# Shaping a nanobody against coenzyme PQQ synthesis protein D

The binder covered a surface of coenzyme PQQ synthesis protein D, from Thermoanaerobacter, where several helices met a few short strands. Nonpolar side chains lined much of this surface, and glutamates were scattered around it. The binder, a nanobody, reached it mainly through its long CDR3 loop. All structures and binding outcomes described here were computed, and none was measured.

Target sequence: MEYQIKKDVFIRHEKDLPGENVFIFGGSTEQMYQASKEVYEVIEGIKKGMTIEEIVTELSKVYTNSSEQEIFSGVQEVIKFLIEAGVVETK

Starting nanobody: QVQLQESGGGLVQAGSSLRLACAATGSISSFDSMGWYRQAPGKQRGMVAIITSGGSTYYADSVKGRFTISRDNAKNTVYLQMNSLKPEDTATYYCHARPVFRAFGRRASFIYWGQGTQVTVSS

Computed backbone of the complex, before any changes:
């Protein structure tokens, strides 16, 4: 299953700030969200048009102390959360 | 979609009380914490009060003894009872909510912010 960022959502990653440095705005709503880098890494994969399997493969190269199963579960949880927050939708 | 809606702000005289409410709507019904931040003109947004899912409460020193945070889990709503209001409490008050969340064997965060409600305390 493939996902995309909803068209009315704006995402900024303020790399120089610590903590929850990802800022997410709904373009047609006044809702603001703030997230950590783990969420942004999944968002970036989605922006690039990657499948979940491709995102998991790339994140497994970064999070080498986590099993691929743990990475897969984490990516699914992030995506579920982003859908419920109105940031991501299925294609 | 998850939305936070604040209410209860207004213009009051010093010594008065106000009760703010923040209702969380949408598909996510489980939050690790909810609470209130405030921002006065020319200042950074600062914590006022937080309540955890376990019921623990935390307050900024400037409001301890005057403000009380509570939640109604059935309504997914957090309240801030503000007593003995002072002019220095004047600010925009923002509701925030943090769902239960971990990713990749690590703590991850996704914080919802409300639109803010104005509280103005005249001397």

Residues are numbered sequentially along each chain, without an antibody numbering scheme. Every mutation was in the binder, and lay in CDR3 unless stated otherwise. Each candidate was made from the running best, initially the starting nanobody, and compared with it.

## Candidate 1: I28R and S109Y

The binder's Ile28, in CDR1, rested on target Phe81. Its Ser109 hydrogen-bonded to the target's Glu20 and, through the backbone, to Ser36. With I28R and S109Y, the binder likely ranked below the running best.

Arg28 found no steady partner, and Tyr109 kept the Ser36 bonds but only leaned on Glu20. Losing a nonpolar contact, a hydrogen bond or both may have been the cost.

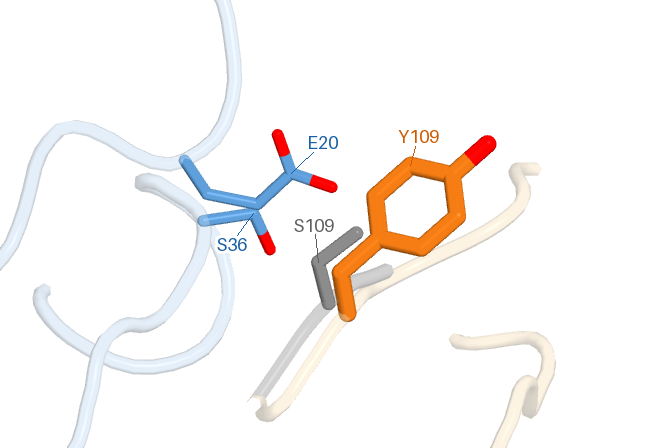
S109Y beside target Glu20 and Ser36, with the old side chain in gray, the new one in orange and target residues in blue. The close-ups each come from a single predicted structure, whose polar contacts are dashed; the description keeps to bonds found in a majority of the models.

## Candidate 2: S27E and S109Y

S109Y was paired here with a mutation of CDR1 Ser27, which grazed target Glu84. With these two changes, the predicted hold on the target loosened.

Glu27 also only grazed Glu84, while Ile28 slipped off Phe81. Tyr109 again lacked the hydrogen bond to Glu20, making it the common suspect, although it was never tested alone.

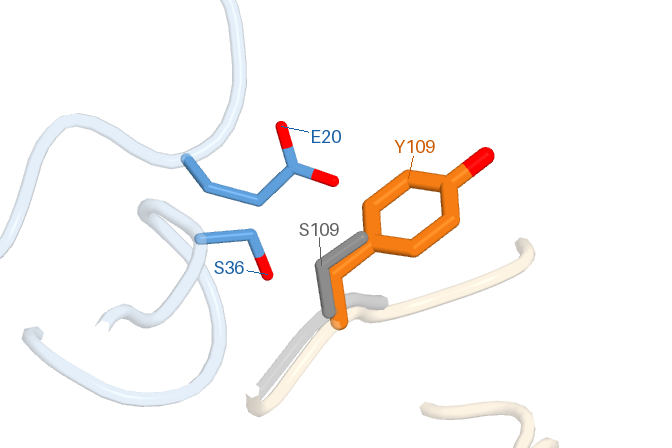
S109Y with target Glu20 and Ser36.

## Candidate 3: F104L and F110V

The binder's Phe104 lay among the target's helices, against Glu38, Leu59, Tyr63, Ile71, Gly74 and Val75. Phe110 occupied a nonpolar patch formed by target Ile24, Tyr33, Val39, Phe81, Leu82 and Ala85. Together, F104L and F110V gave a better predicted binder, which became the running best.

Leu104 retained only Glu38, Ile71 and Gly74, and Val110 only Phe81. Elsewhere some packing was lost, but binder Ala103 settled against Gly74 and Glu77, and framework Leu4 gained a backbone hydrogen bond to Gln31. The loop may have seated differently, though the contacts did not readily explain the gain.

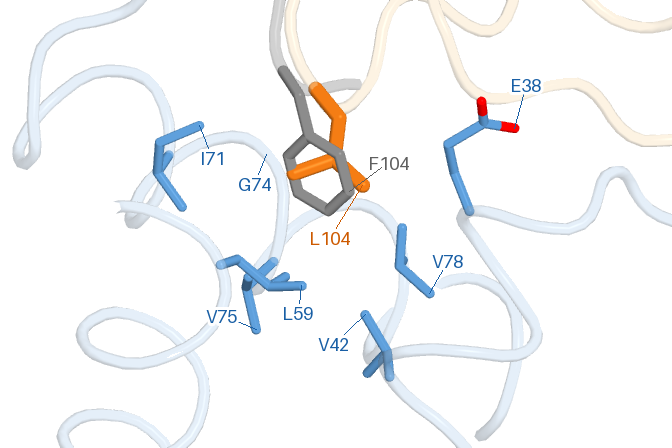
F104L among target Glu38, Leu59, Ile71, Gly74 and Val75.

## Candidate 4: L104W and I111Q

Leu104 touched target Glu38, Ile71 and Gly74, while binder Ile111 lay against Glu20 and paired its backbone with Gln34. The L104W, I111Q variant's modelled grip was looser than before.

Trp104 reached further, to Val42, Leu59, Tyr63 and Val75, and Gln111 hydrogen-bonded to Glu20. However, binder Arg107 left Glu38 and Tyr63, and Ala103 no longer rested on Glu77. The bulky indole may have displaced its neighbors, or position 111 may have preferred a nonpolar residue.

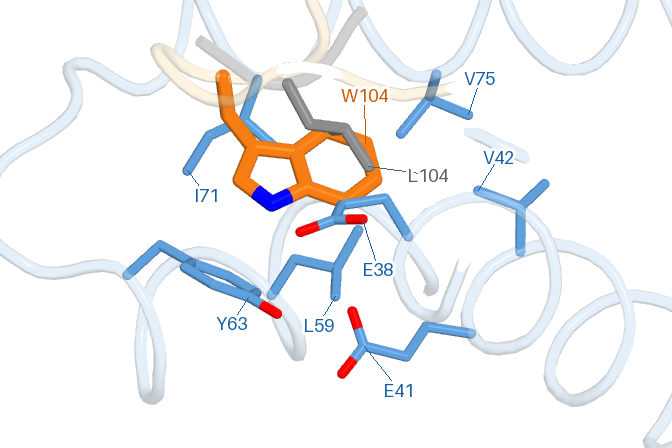
L104W among target Glu38, Val42, Leu59, Tyr63, Ile71 and Val75.

## Candidate 5: R102H and S109T

The binder's Arg102 made a backbone hydrogen bond to target Glu77, and Ser109 bridged Glu20 and Ser36. When R102H and S109T were evaluated, the resulting binder was predicted to be about as tight as the running best, which stayed in place.

His102 had no lasting contact, apparently at little cost. Thr109 preserved serine's interactions, as expected of another small side chain bearing a hydroxyl.

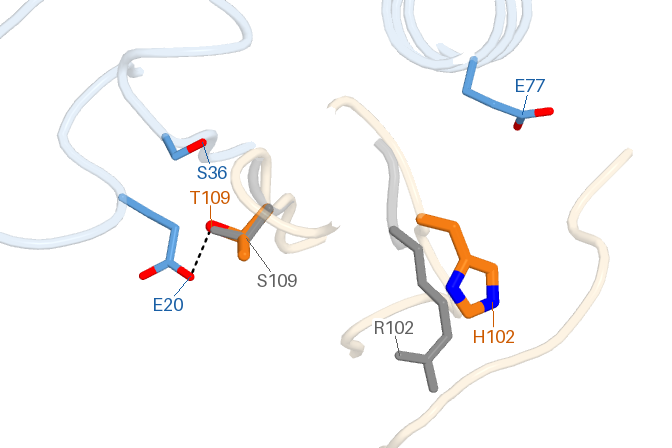
S109T and R102H with target Glu20, Ser36 and Glu77.

## Candidate 6: R102Y and A103P

Arg102 and Ala103 both made backbone hydrogen bonds to target Glu77, and Ala103 also nestled against Gly74. Introducing R102Y and A103P brought a large decline in predicted binding.

Tyr102 made no steady contact, and Pro103 touched Gly74 and Val78 without bonding to Glu77. Framework contacts with Gln31 also disappeared. Proline lacks an amide hydrogen and restricts the backbone, so it may have distorted this turn.

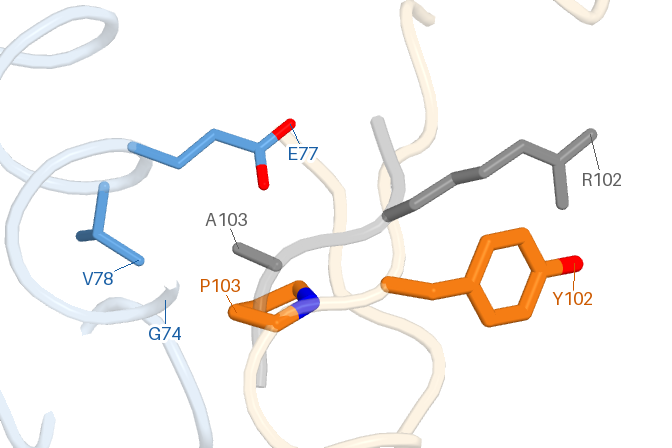
A103P and R102Y near target Gly74, Glu77 and Val78.

## Candidate 7: L104F and S109T

Leu104 sat against target Glu38, Ile71 and Gly74, and Ser109 bonded to Glu20 and Ser36. With L104F and S109T, the binder likely ranked alongside the running best, and neither mutation was kept.

Thr109 again behaved like serine. Phe104 added Val42, Leu59, Tyr63 and Val75, so broader contact did not by itself ensure a better prediction.

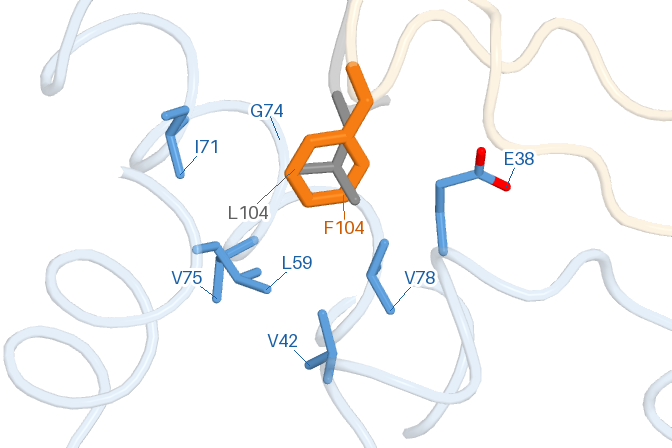
L104F among target Glu38, Val42, Leu59, Ile71, Gly74 and Val75.

## Candidate 8: L104F and A108I

The same exchange of Leu104 accompanied a mutation of Ala108, which brushed target Ser36, Glu38 and Val39. With L104F and A108I, the computed hold on the target weakened.

Ile108 pressed on Glu38, and binder Arg106 replaced Arg107 against Glu38 and Tyr63. Phe104 again spread across the helices. Since it had been tolerated in candidate 7, crowding by the branched isoleucine was the likelier cause.

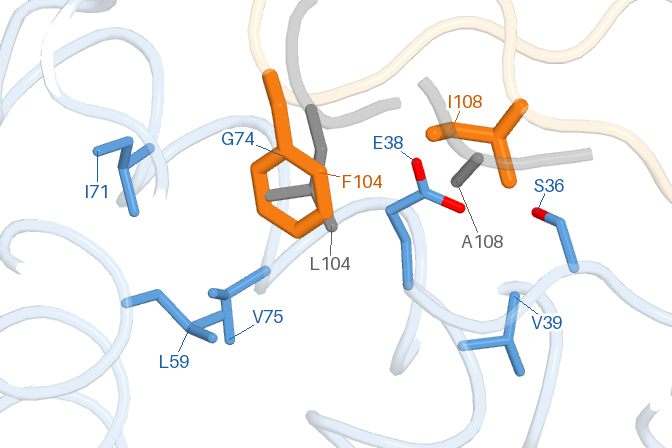
L104F and A108I with target Ser36, Glu38, Val39, Leu59 and Ile71.

## Candidate 9: R102H and R107Y

Arg102 bonded to target Glu77, while binder Arg107 lay along Glu38 and Tyr63 and hydrogen-bonded to Ser66. R102H with R107Y made a far worse predicted binder.

His102 was again disengaged, and Tyr107 retained only Glu38. Because R102H had been tolerated in candidate 5, suspicion fell on the loss of Arg107, whose long, positive side chain probably suited this acidic neighborhood.

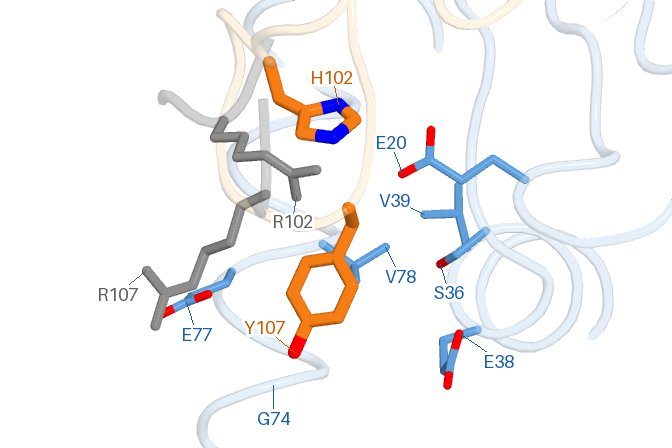
R107Y and R102H near target Glu38 and Glu77, with the old binder laid onto the new pose.

## Candidate 10: R98K and A108E

The binder's Arg98 formed a salt bridge with target Glu20, and Ala108 sat just off Ser36, Glu38 and Val39. The R98K, A108E variant's predicted grip was far looser than before.

The complex could not be modelled reliably, leaving the new contacts unknown. Glu108 may have been repelled by Glu38, and the shorter lysine may have served Glu20 less well.

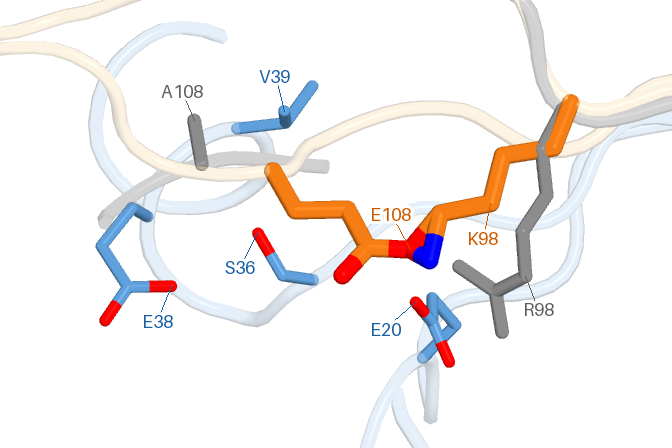
A108E and R98K near target Glu20, Ser36, Glu38 and Val39, with the variant laid onto the earlier design's pose.

## Candidate 11: R107K and I111N

Arg107 engaged target Glu38, Tyr63 and Ser66, and Ile111 lay against Glu20 and Gln34. Evaluating R107K with I111N yielded a binder predicted to be much looser than the running best.

No trustworthy placement emerged. Lysine kept the charge but lacked arginine's flat guanidinium group, and asparagine favors extended strands less than isoleucine does. Either difference could have mattered.

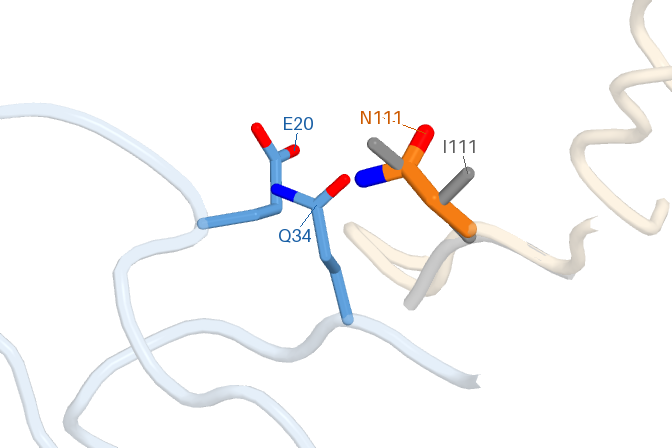
I111N near target Glu20 and Gln34, with the variant laid onto the earlier design's pose.

## Candidate 12: S109L and Y112E

Ser109 bonded to target Glu20 and Ser36, while binder Tyr112 rested against Tyr33 and Phe81. Introducing S109L and Y112E produced a steep fall in computed binding.

Here too the binding arrangement was uncertain. Leucine offered no hydroxyl for Glu20, and glutamate replaced an aromatic ring with a negative charge on an already acidic target. Both were plausible liabilities.

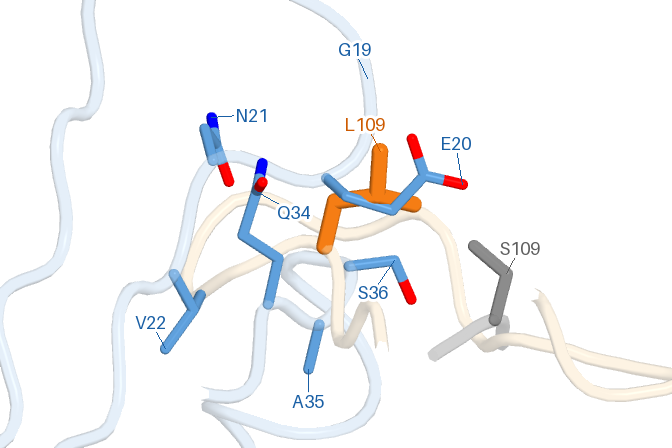
S109L near target Glu20, Gln34, Ala35 and Ser36, with the variant laid onto the earlier design's pose.

## Candidate 13: R102K and S109N

Arg102 made its backbone bond to target Glu77, and Ser109 held Glu20 and Ser36. With R102K and S109N, the binder likely ranked far below the running best.

Asn109 kept serine's interactions, while Lys102 lost Glu77 and Ala103 no longer rested on it. His102 had given up the same bond harmlessly, so the contacts did not account for so large a drop.

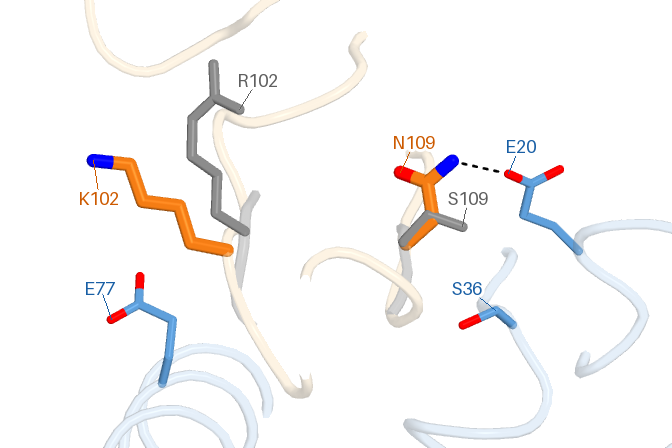
S109N and R102K with target Glu20, Ser36 and Glu77.

## Candidate 14: P99A and V110F

The binder's Pro99 had no steady target contact in the running best, and Val110 touched only Phe81. With P99A and V110F, the predicted hold tightened, and this candidate became the running best.

Ala99 met Phe81, and the restored Phe110 spread over Ile24, Tyr33, Ala35, Phe81 and Ala85. Leu104 also reached Leu59 and Tyr63, although the framework let go of Gln31. The ring probably filled the nonpolar patch better, and removing proline may have eased the fit, but the two effects could not be separated.

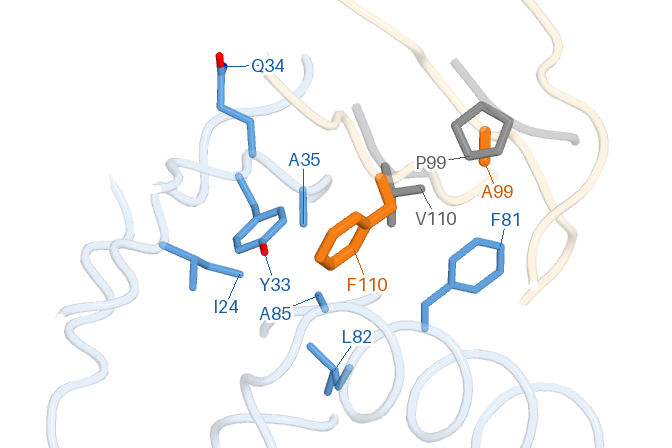
V110F and P99A with target Ile24, Tyr33, Ala35, Phe81 and Ala85.

## Candidate 15: D32N and L104F

The binder's Asp32, in CDR1, had no regular partner, and Leu104 now touched target Glu38, Glu41, Leu59, Tyr63 and Ile71. D32N with L104F gave essentially no change in predicted binding, and neither was carried forward.

Asn32 remained unengaged. Phe104 traded Glu41 for Gly74, Val75 and a backbone bond to Ser66. As in candidate 7, phenylalanine and leucine appeared roughly interchangeable.

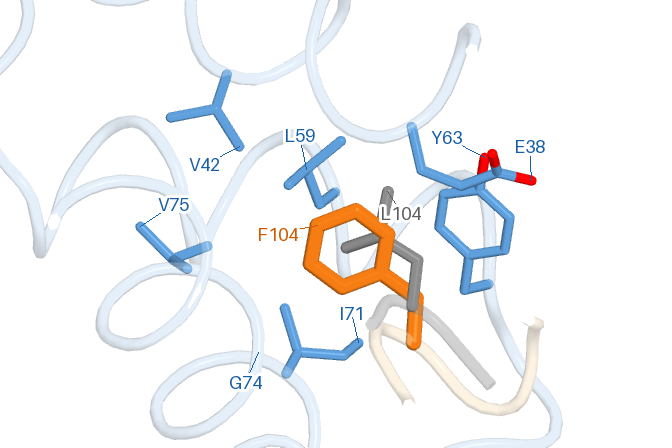
L104F among target Glu38, Leu59, Tyr63, Ile71, Gly74 and Val75.

## Candidate 16: F101Y and A103G

The binder's Phe101 lay on the helix bearing target Glu77, Val78 and Phe81, and Ala103 touched Gly74. The F101Y, A103G variant's modelled grip was much looser than before.

Tyr101 lost Val78, Gly103 merely skimmed the helix, and several neighboring contacts lapsed. The added hydroxyl may have fitted poorly on this nonpolar surface, while glycine removed a methyl group and probably made the turn more flexible.

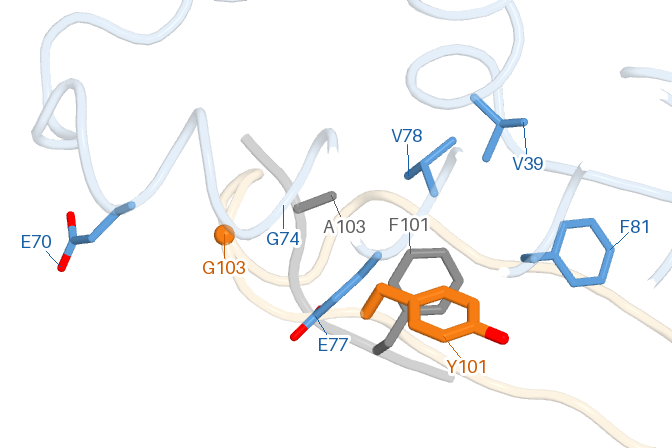
F101Y and A103G near target Gly74, Glu77, Val78 and Phe81.

## Candidate 17: L104Y and F110W

Leu104 sat among target Glu38, Glu41, Leu59, Tyr63 and Ile71, and Phe110 covered Ile24, Tyr33, Ala35, Phe81 and Ala85. When L104Y and F110W were evaluated, the binder was predicted to be tighter than the running best, and replaced it.

Tyr104 packed much as phenylalanine had, but also hydrogen-bonded to the backbone of Glu38. Trp110 extended to Val39 and Leu82. The polar anchor, the fuller packing or both presumably outweighed a lost backbone bond between binder Val2 and target Glu84.

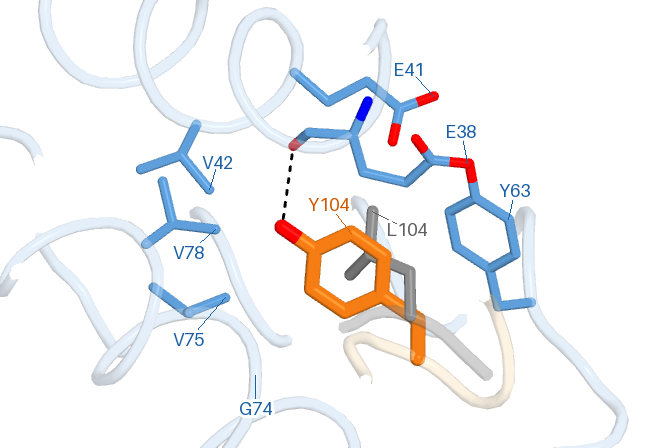
L104Y among target Glu38, Val42, Tyr63, Gly74 and Val75.

## Candidate 18: A108G and W110L

Ala108 now rested on target Glu38, and Trp110 spanned the patch from Ile24 and Tyr33 to Leu82 and Ala85. Introducing A108G and W110L led to a large decline in predicted binding.

Gly108 scarcely reached the target, Leu110 kept only Ala35 and Phe81, and binder Gly105 lost its bond to Ser66. An underfilled patch may have contributed, but the small Val110 had been workable earlier, so added flexibility at Gly108 may also have mattered.

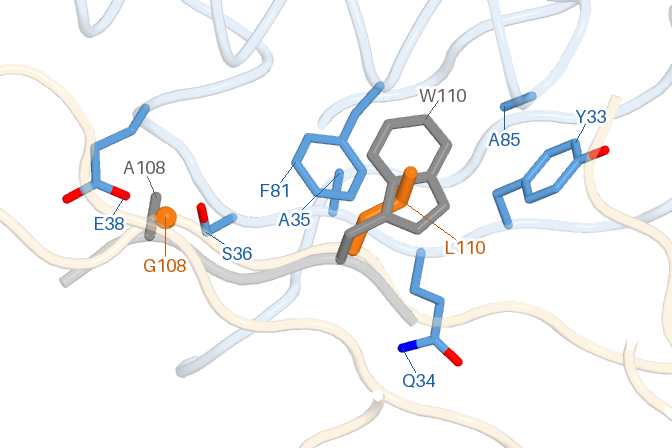
W110L and A108G with target Tyr33, Ala35, Ser36, Glu38, Phe81 and Ala85.

## What the target favored

The best design overall was candidate 17, which differed from the start by P99A, F104Y and F110W. It was predicted to bind far better than the starting nanobody, with a confidently modelled interface.

Final nanobody: QVQLQESGGGLVQAGSSLRLACAATGSISSFDSMGWYRQAPGKQRGMVAIITSGGSTYYADSVKGRFTISRDNAKNTVYLQMNSLKPEDTATYYCHARAVFRAYGRRASWIYWGQGTQVTVSS

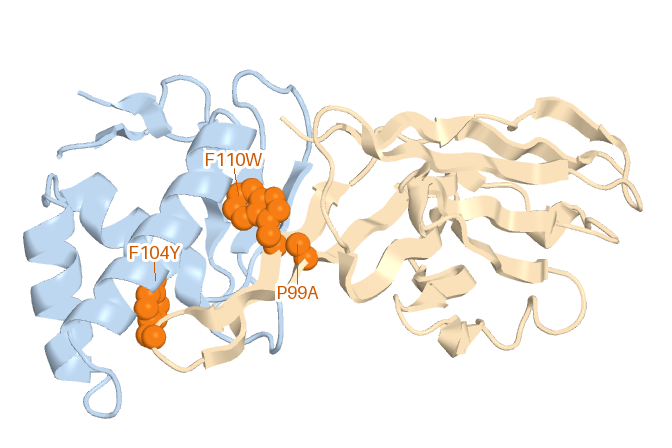
The final complex, with the target in pale blue, the binder in pale orange and side chains that differ from the start as orange spheres.

Because mutations came in pairs, preferences at single positions remained inferences. The predictions favored three aromatic anchors in the binder: Trp110 in the patch around target Tyr33 and Phe81, Tyr104 between the helices with a hydrogen bond to the Glu38 backbone, and Phe101 against Val78 and Phe81. Alanine suited binder positions 99, 103 and 108.

Around these anchors, the predictions favored a small hydroxyl side chain, serine or threonine, at 109 to engage target Glu20 and Ser36. They also favored keeping Ile111, paired with target Gln34, and Tyr112 against Tyr33. Arginines were retained at 98 and 106, which formed salt bridges with Glu20 and Glu38, and at 107, where both replacements appeared in far poorer candidates.

The changes to avoid, on these predictions, were proline or glycine at 103, larger residues or glycine at 108, side chains bigger than threonine at 109, polar replacements at 111, and new negative charges near the target's glutamates. Additional contacts alone were an unreliable guide, as the candidate carrying Trp104 showed.